One phenylalanine, third from the end of the target's chain, sits at the centre of this site. It lies on a helix, its ring offers a broad greasy surface, and several side chains of the starting binder gather around it. The target is a peptidase M48-like protein from Neolewinella; M48 peptidases are a family of zinc-dependent enzymes.

Target sequence: MKTFLRLLSVLAAAYLSFFRLSDRHPPPNVPARGISAYAAVSDLASTSSGCALDPNFEPVFHTARGQVQWVFHDLALAAGNDPDSYSIELMQDRRGYRAINAMTCTASRVIWLSVTAWDRLSDNEPALALLLAHELAHADHRNPALLKNDPMTDAERHLLGQLTLRQLEEIAADHRAADLMVLAGYSIAEINQASRFILADGGALAFSGATQTHPAGRDRANLMTFYLGRKMLTQFSR

Starting binder sequence: MSEEIKELIKLAEEAKKALLESGAAAGFEKVKELVEKMKTLPDTDEELKEKLKQIVYELIIMMLQLVTEEQEAKK

This is the structural model for those sequences.
Amino acid sequence: MKTFLRLLSVLAAAYLSFFRLSDRHPPPNVPARGISAYAAVSDLASTSSGCALDPNFEPVFHTARGQVQWVFHDLALAAGNDPDSYSIELMQDRRGYRAINAMTCTASRVIWLSVTAWDRLSDNEPALALLLAHELAHADHRNPALLKNDPMTDAERHLLGQLTLRQLEEIAADHRAADLMVLAGYSIAEINQASRFILADGGALAFSGATQTHPAGRDRANLMTFYLGRKMLTQFSR
Amino acid sequence: MSEEIKELIKLAEEAKKALLESGAAAGFEKVKELVEKMKTLPDTDEELKEKLKQIVYELIIMMLQLVTEEQEAKK
């Protein structure tokens, strides 16, 4: 009985201590740079149902199409899709903004990727794959996974409780994308690192602020780590 | 039973210490040892099993964060 209660007390203290004392990741709400708060990952859901290319973007011919299609191939197979039913096209912002951006048009079956996304992610295949898998998660029209999770930290529960329904849809797409990447052969550590590179690391994205439809990038990265921890716990339990 | 629980608490403390002092790889081996020890417990109190699972989960989160930092430090 007393040993049991001490274990429970250690768990509560460890949870608060680990996440509070180990909060060496930058805080949420690092200011996003200008239009980059509208950047690739934060724009993905808002463009997956609309088909017209944003007038601020123009199509460009780019030799990287085949390399991007190659990465997409395994993700599409993992999703149960015909990988040849989507074409990859590259686009450039006419205004010269250098933001990672992607969008999916399910009607024309095209995934648009900004040249900046290729430039920033070409040397980080797991990050490129996560971006593409997120777009594919929206195009699948699968319902977001319910975010009822066990185990769940108090920090995770609090963060999820602050999100709107639309922000939760982005989290569900992030988690679906992680599932697709695992099926395509990426390790959990690779996916976690990719998520932080895209969403939290200033070297890949220059945004961190929340919008009405998208959580702050660091919050998305933290929620991904919690999700991947559950996947790893499941692997250990088998 | 109380001895087995004490050993599990000791392994959890050792896993945390390994993560903080020796790095993600050493911590990972200790988390594996903890999980294997938990599997040998007789089916008893489900509440205890859930609390131990919570401890392992929090150690895994710490480990994932540490792996990321170690890889960033190599850059």

That phenylalanine is Phe236. In the starting model, Phe28, Val31, Lys32 and Val35 on binder helix 2 and Ile60 on helix 3 all pack on it. Helix 3 also reaches target Phe226, Gly229, Arg230 and Leu233, mainly through Tyr57 and Ile60. Every structure and every binding change below is a model's computed prediction; nothing here was observed in an experiment. Each trial is compared with the parent, the best design so far.

## Trial 1: Phe28, Val56, Glu58 and Ile61

Problem: The mutations are F28L/V56Y/E58I/I61F. In the parent, Phe28 on helix 2 packs on target Phe236. On helix 3, Val56 packs on target Leu233, Glu58 only grazes Thr153, and Ile61 packs on Thr225 and Phe226. What happens to binding in this variant?

Solution: It is predicted to go down, by a large margin, so the parent stays. Leu28 and Tyr56 keep their target partners, while Ile58 reaches Ala14 and Phe18, and Phe61 adds Phe18, Ser22 and Asn222. But the binder shifts, and Val31 and Val35 both lose Phe236. The larger side chains on helix 3 may force that shift, though the four mutations cannot be separated here.

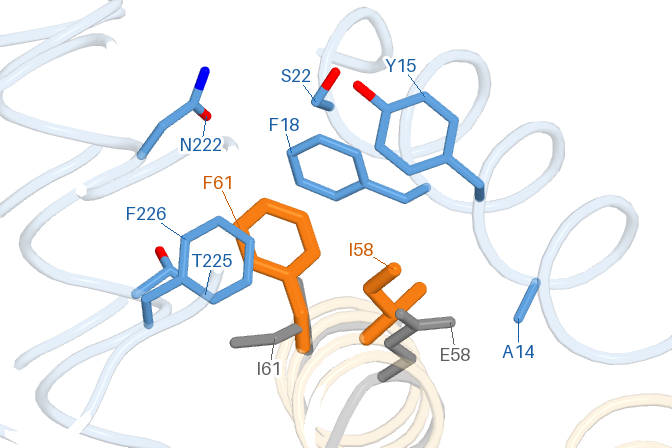
Close-up of I61F and E58I near target Ala14, Phe18, Thr225 and Phe226, with old side chains gray, new ones orange and target residues blue. Dashes in these pictures mark polar contacts in a single prediction; the description keeps to bonds found in a majority of the models.

## Trial 2: Lys32, Lys51, Tyr57 and Ile60

Problem: The mutations are K32E/K51L/Y57F/I60V. Parent Lys32 packs on target Phe236, and Lys51 has no lasting contact. Tyr57 packs on a patch from Pro151 to Thr153 and on Gly229, Arg230 and Leu233, with hydrogen bonds to Arg230 and to the backbone of Phe226. Ile60 packs on Gly229, Met232, Leu233 and Phe236. Is it true that this set would leave binding to the target unaffected?

Solution: No, binding is predicted to drop sharply, and the parent stays. The model finds no placement it trusts, so there are no new contacts to read. Y57F removes the hydroxyl group, and with it the side chain's means of hydrogen bonding, which may contribute; the set does not show how much.

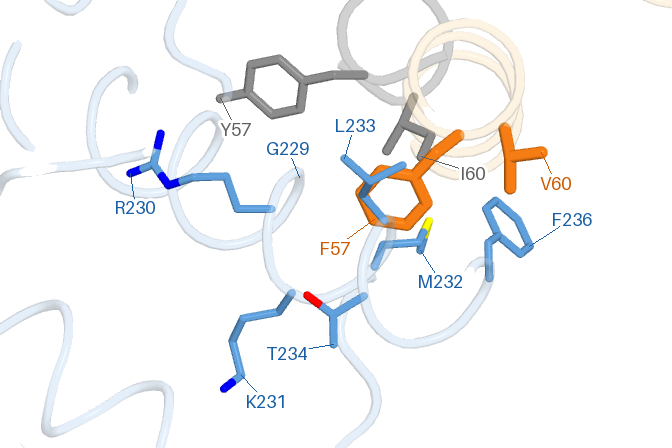
Close-up of Y57F and I60V, laid onto the earlier design's pose, near target Gly229, Arg230, Leu233 and Phe236.

## Trial 3: Lys39

Problem: K39L changes a residue on helix 2. Parent Lys39 hydrogen-bonds to the backbone of target Phe236 and Arg238. Does K39L leave the binding affinity of the binder intact?

Solution: Yes, predicted affinity is about the same, and the parent is kept. Leu39 now packs on target Leu7, and the binder shifts: Phe28 gains Phe19, while Lys32 trades Phe236 for Leu11. Greasy contact probably makes up for the lost hydrogen bonds.

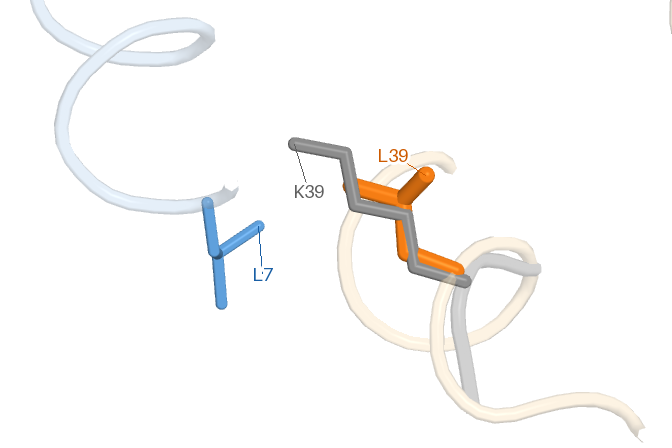
Close-up of K39L, with the old binder laid onto the new pose, near target Leu7.

## Trial 4: Leu66

Problem: L66V trims a helix 3 side chain that has no lasting contact with the target. Could you please describe how the L66V variant fares against the target compared with the running best?

Solution: It is predicted to fare better, and it becomes the new parent. Val66 still has no lasting target contact. Around it the pose shifts: Phe28 gains target Phe19, and Met63 moves from Met232 to Phe18. Any benefit is therefore indirect, and the contacts do not show how it arises.

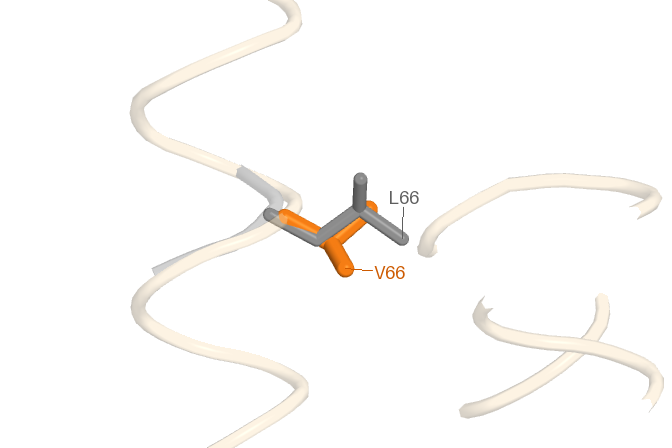
Close-up of L66V, with the old binder laid onto the new pose and no target residue near enough to be drawn.

## Trial 5: Phe28, Tyr57, Leu64 and Thr68

Problem: The mutations are F28K/Y57N/L64M/T68Q. In the new parent, Phe28 sits among target Tyr15, Phe18, Phe19 and Phe236. Tyr57 packs around Phe226, Gly229 and Arg230 and hydrogen-bonds to the backbone of Phe226. Leu64 packs on Phe18, Asn192, Thr225 and Leu228, and Thr68 hydrogen-bonds to Asn192 and packs on Arg196. Should this combination be avoided?

Solution: Yes, binding is predicted to drop steeply, and the parent stays. The model cannot place the variant reliably. F28K would put a positive charge where an aromatic ring met other rings, a likely cost, but the share of each mutation is unknown.

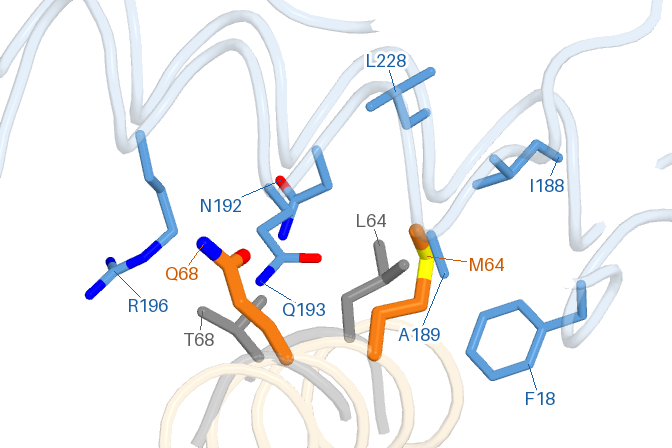
Close-up of L64M and T68Q, laid onto the earlier design's pose, near target Phe18, Asn192, Arg196 and Leu228.

## Trial 6: Ile61

Problem: I61V shortens a helix 3 side chain that packs on target Thr225 and Phe226. What happens to binding in the I61V variant?

Solution: It is predicted to go down, and the parent stays. Val61 keeps Phe226 but loses Thr225, as expected of a smaller side chain. Tyr57 gains Pro151 and a hydrogen bond to Arg230 in the shifted pose, yet these gains do not rescue the prediction.

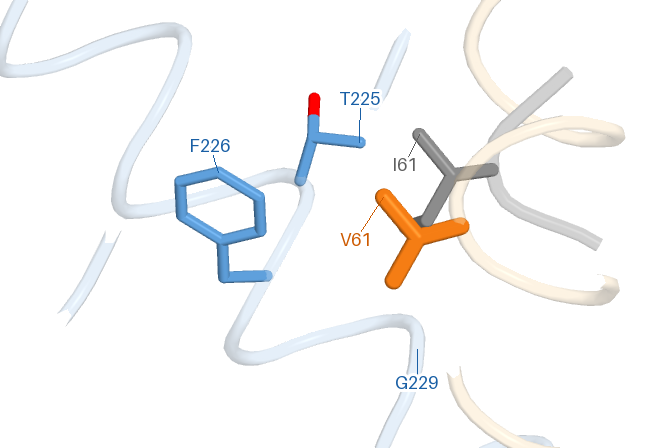
Close-up of I61V near target Thr225, Phe226 and Gly229.

## Trial 7: Ala25, Phe28, Tyr57 and Ile61

Problem: The mutations are A25E/F28L/Y57V/I61L. Parent Ala25 lies at the edge of target Phe19, and Phe28 sits among Tyr15, Phe18, Phe19 and Phe236. Tyr57 packs around Phe226 and Arg230 and bonds to the Phe226 backbone, while Ile61 packs on Thr225 and Phe226. Is it true that these mutations would leave binding unaffected?

Solution: No, a large drop is predicted, and the parent stays. No trustworthy placement emerges. Y57V gives up both the ring and the hydrogen-bonding group, which plausibly hurts, but three other mutations came with it.

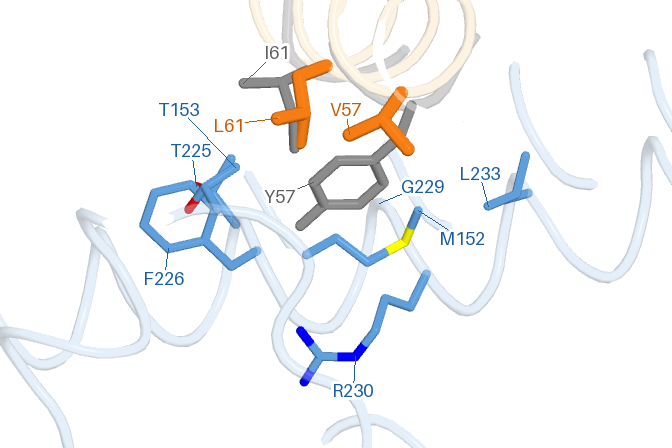
Close-up of Y57V and I61L, laid onto the earlier design's pose, near target Met152, Phe226, Arg230 and Leu233.

## Trial 8: Phe28

Problem: F28L is tried alone on helix 2, where parent Phe28 packs on target Tyr15, Phe18, Phe19 and Phe236. Does F28L leave the binding affinity of the binder intact?

Solution: No, predicted affinity falls by a large margin, and the parent stays. Leu28 holds only Tyr15. Val31 and Val35 also lose Phe236, and Val56 loses Leu233. Leucine is greasy but smaller and not aromatic, so it probably cannot span this cluster of rings.

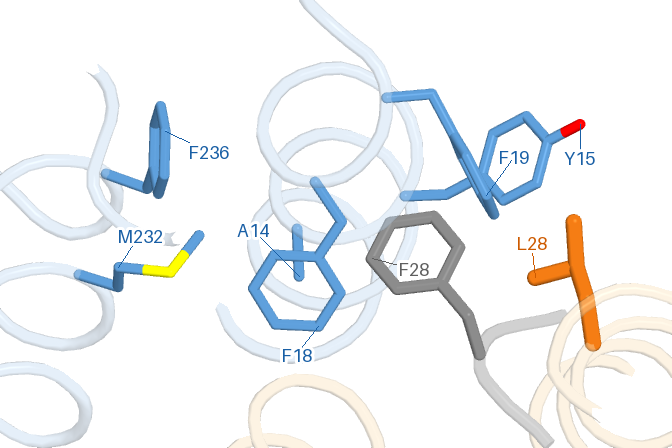
Close-up of F28L near target Tyr15, Phe18, Phe19 and Phe236.

## Trial 9: Ile60

Problem: I60F enlarges a helix 3 side chain that packs on target Gly229, Met232, Leu233 and Phe236. Could you please describe how this variant fares against the running best?

Solution: It is predicted to fare worse, and the parent stays. Phe60 keeps Met232, Leu233 and Phe236 but loses Gly229. Phe28 and Val31 lose Phe236, and Tyr57 loses its packing on Phe226, although Leu64 gains Ile188 and Met232. The ring is probably too bulky for this spot.

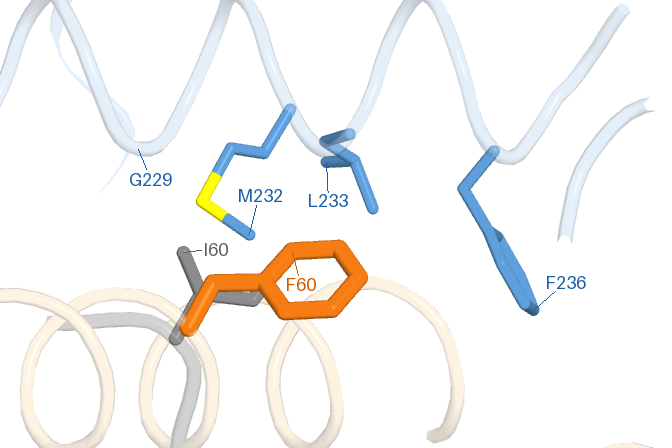
Close-up of I60F near target Gly229, Met232, Leu233 and Phe236.

## Trial 10: Met63, Leu64, Val67 and Thr68

Problem: The mutations are M63L/L64H/V67T/T68Y, all on helix 3. Parent Met63 and Val67 pack on target Phe18. Leu64 packs on Phe18, Asn192, Thr225 and Leu228, and Thr68 hydrogen-bonds to Asn192 and packs on Arg196. Should this set be avoided?

Solution: Yes, binding is predicted to drop heavily, and the parent stays. The model offers no dependable placement. L64H and V67T both make a greasy stretch more polar, a plausible cause that this set cannot confirm.

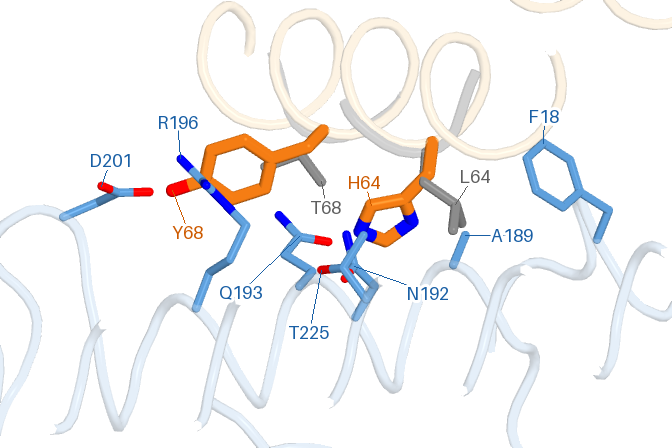
Close-up of L64H and T68Y, laid onto the earlier design's pose, near target Phe18, Asn192, Arg196 and Thr225.

## Trial 11: Met63

Problem: M63F replaces a flexible helix 3 side chain that packs on target Phe18. What happens to binding in the M63F variant?

Solution: It is predicted to go down sharply, and the parent stays. Phe63 packs on Tyr15 instead. Phe28 loses Phe19 and Phe236, and Val31 swaps Phe236 for Leu11, while Tyr57 gains a hydrogen bond to Glu156. The stiffer, bulkier ring probably displaces its neighbours.

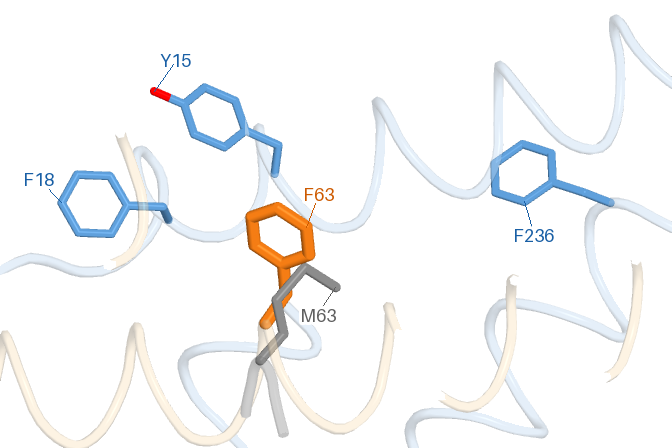
Close-up of M63F near target Tyr15, Phe18 and Phe236.

## Trial 12: Phe28, Lys39, Lys53 and Leu64

Problem: The mutations are F28K/K39E/K53L/L64F. Parent Phe28 packs among target Tyr15, Phe18, Phe19 and Phe236, and Lys39 lies loosely near Phe236 and Arg238. Lys53 packs on Met152 and Leu233, and Leu64 on Phe18, Asn192, Thr225 and Leu228. Is it true that this set would leave binding unaffected?

Solution: No, binding is predicted to fall far, and the parent stays. Again the model settles on no credible placement. As before, F28K trades a ring for a charge among aromatic residues, which may be part of the cost.

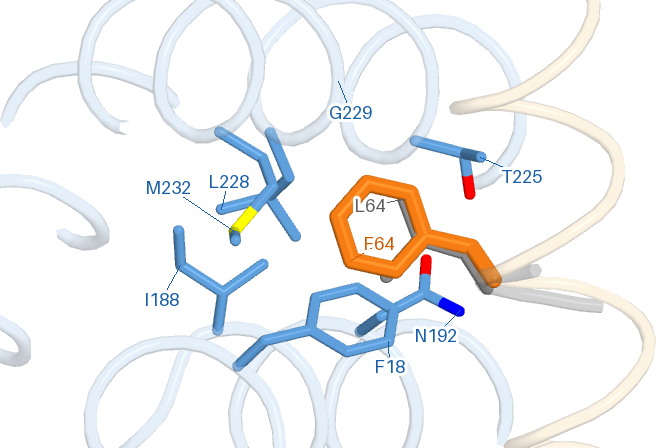
Close-up of L64F, laid onto the earlier design's pose, near target Phe18, Ile188, Thr225 and Leu228.

## Trial 13: Phe28, Val31, Val67 and Glu72

Problem: The mutations are F28L/V31A/V67N/E72D. Parent Phe28 packs on target Tyr15, Phe18, Phe19 and Phe236, Val31 on Phe236, and Val67 on Phe18; Glu72 is only marginally in reach of Arg196. Does the set leave the binding affinity intact?

Solution: No, predicted affinity drops by a large margin, and the parent stays. No reliable placement is found. F28L is already predicted to be costly alone, and V31A and V67N further reduce greasy surface, so a loss is unsurprising.

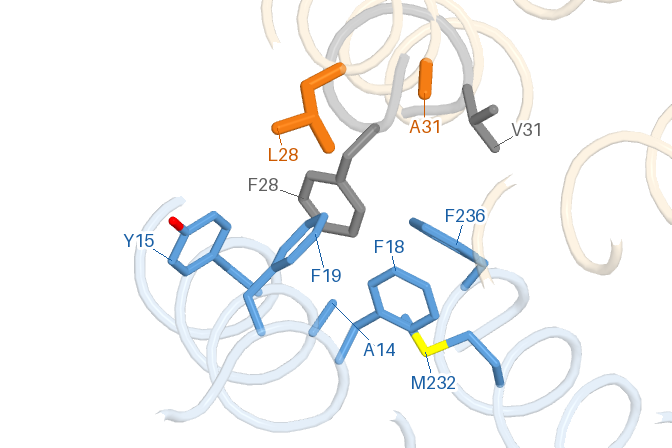
Close-up of F28L and V31A, laid onto the earlier design's pose, near target Tyr15, Phe18, Phe19 and Phe236.

## Trial 14: Tyr57

Problem: Y57N is tried alone. Parent Tyr57 packs on target Met152, Thr153, Phe226, Gly229, Arg230 and Leu233, and hydrogen-bonds to the backbone of Phe226. Could you please describe how the variant fares against the running best?

Solution: It is predicted to fare far worse, and the parent stays. The model has no confidence in any placement. Asparagine is polar but small and has no ring, so polarity alone probably cannot replace tyrosine's broad packing.

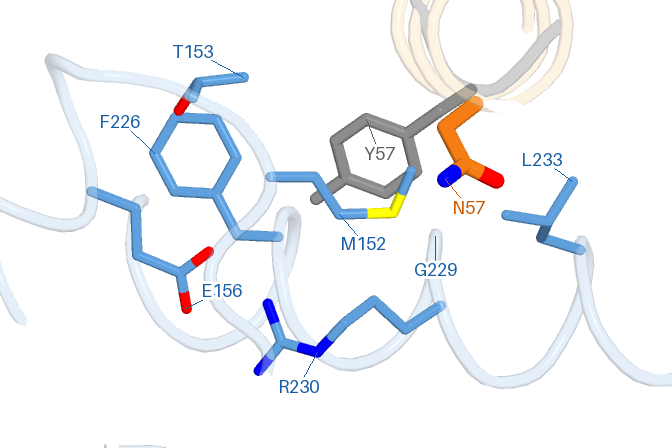
Close-up of Y57N, laid onto the earlier design's pose, near target Met152, Phe226, Gly229 and Arg230.

## Trial 15: Val35

Problem: V35I adds one carbon to a helix 2 side chain that packs on target Phe236. Should V35I be avoided?

Solution: Yes, binding is predicted to drop, and the parent stays. Ile35 still packs on Phe236, but the pose shifts: Phe28 loses Phe19, Val31 loses Phe236, and Met63 loses Phe18. The added bulk may push the helix off its best fit.

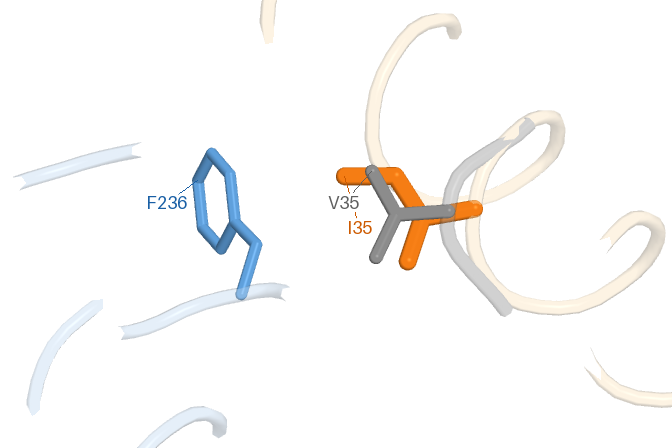
Close-up of V35I near target Phe236.

## Trial 16: Lys39

Problem: K39I puts a branched, greasy side chain where parent Lys39 lies loosely near target Phe236 and Arg238. What happens to binding in the K39I variant?

Solution: It is predicted to go down by a large margin, and the parent stays. Ile39 packs on Phe4 and Leu7. Leucine made a similar contact in Trial 3 at no clear cost, though in an earlier parent, so the contacts do not explain this drop.

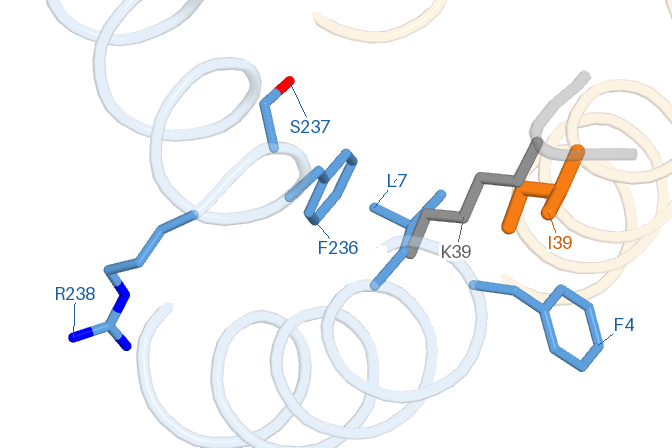
Close-up of K39I near target Phe4, Leu7, Phe236 and Arg238.

## Trial 17: Ile9

Problem: I9L changes a helix 1 residue that has no lasting contact with the target. Is it true that I9L would leave binding to the target unaffected?

Solution: No, binding is predicted to rise, and this variant becomes the new parent. Leu9 makes no lasting target contact either. The effect, if real, must be indirect, perhaps through the binder's own packing; the interface gives no explanation.

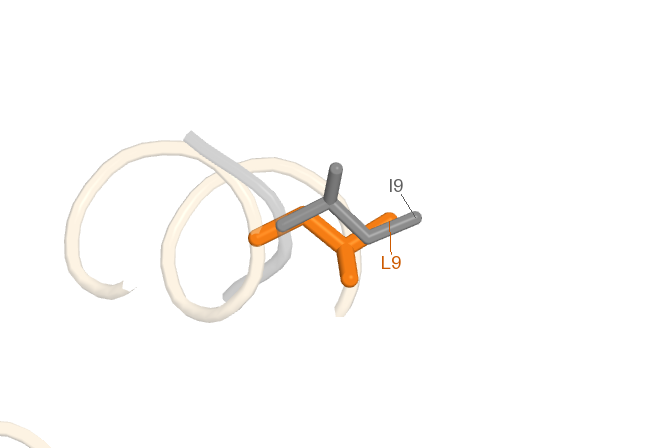
Close-up of I9L, with no target residue near enough to be drawn.

## Trial 18: Ile5, Tyr57, Ile61 and Thr68

Problem: The mutations are I5V/Y57H/I61V/T68N. Parent Ile5, on helix 1, has no lasting target contact. Tyr57 packs around target Met152, Phe226, Gly229 and Arg230 and bonds to the Phe226 backbone, Ile61 packs on Thr225 and Phe226, and Thr68 hydrogen-bonds to Asn192 and packs on Arg196. Does this set leave the binding affinity intact?

Solution: No, predicted affinity increases, and the variant is carried forward. His57 keeps Met152, Phe226, Gly229, Arg230 and the backbone hydrogen bond, but gives up Thr153 and Leu233. Val61 keeps only Phe226, and Asn68 loses the firm hold on Asn192. Elsewhere Glu29 gains Leu11, Lys39 gains Ser237 and Gln54 gains Met152. Histidine probably works here because it is still a ring that can hydrogen-bond, but the gain belongs to the set.

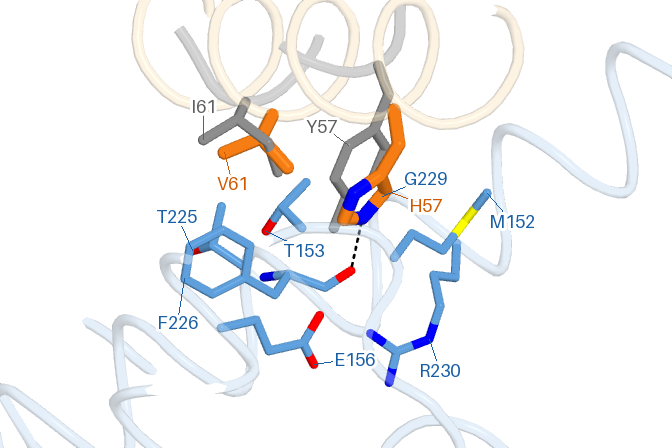
Close-up of Y57H and I61V near target Met152, Phe226, Gly229 and Arg230.

## The final design

The overall best is the Trial 18 variant, which carries L66V, I9L and I5V/Y57H/I61V/T68N together. It is predicted to bind far better than the starting design, and the model is confident of its interface.

Final binder sequence: MSEEVKELLKLAEEAKKALLESGAAAGFEKVKELVEKMKTLPDTDEELKEKLKQIVHELIVMMLQVVNEEQEAKK

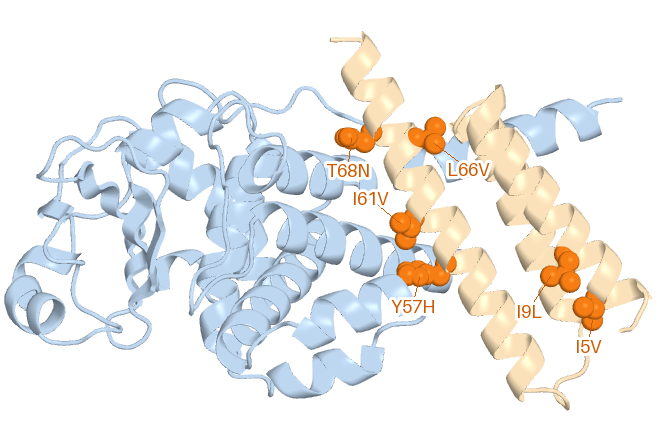
The whole final complex, with the target pale blue, the binder pale orange and the side chains that differ from the start shown as orange spheres.

## What this target wants from a binder

The predictions favor a snug, greasy face on helices 2 and 3, with a few well-placed polar groups. Position 28 wants phenylalanine, to fill the space among target Tyr15, Phe18, Phe19 and Phe236; leucine alone is predicted to cost a great deal, and lysine appears only in sets that fail badly. Position 35 favors valine over the larger isoleucine.

Position 57 wants a ring that can also hydrogen-bond to the backbone of target Phe226. Tyrosine does this, and histidine does it within an improved set. Asparagine alone is strongly disfavored; phenylalanine and valine were tried only in company.

Position 60 favors isoleucine over phenylalanine beside target Gly229, and position 63 favors methionine over phenylalanine. Leucine at 64 is the safe choice, though its replacements were never tested alone. Position 61 is less settled: valine is predicted to hurt alone, yet it is part of the best design. At 39, lysine is the cautious choice, since leucine looks neutral and isoleucine costly.

Avoid charge or lost bulk among the target's aromatic residues, and avoid extra bulk where the fit is already close. Finally, positions away from the target, such as 9 and 66, deserve attention too: small changes there are predicted to help, for reasons the contacts do not reveal.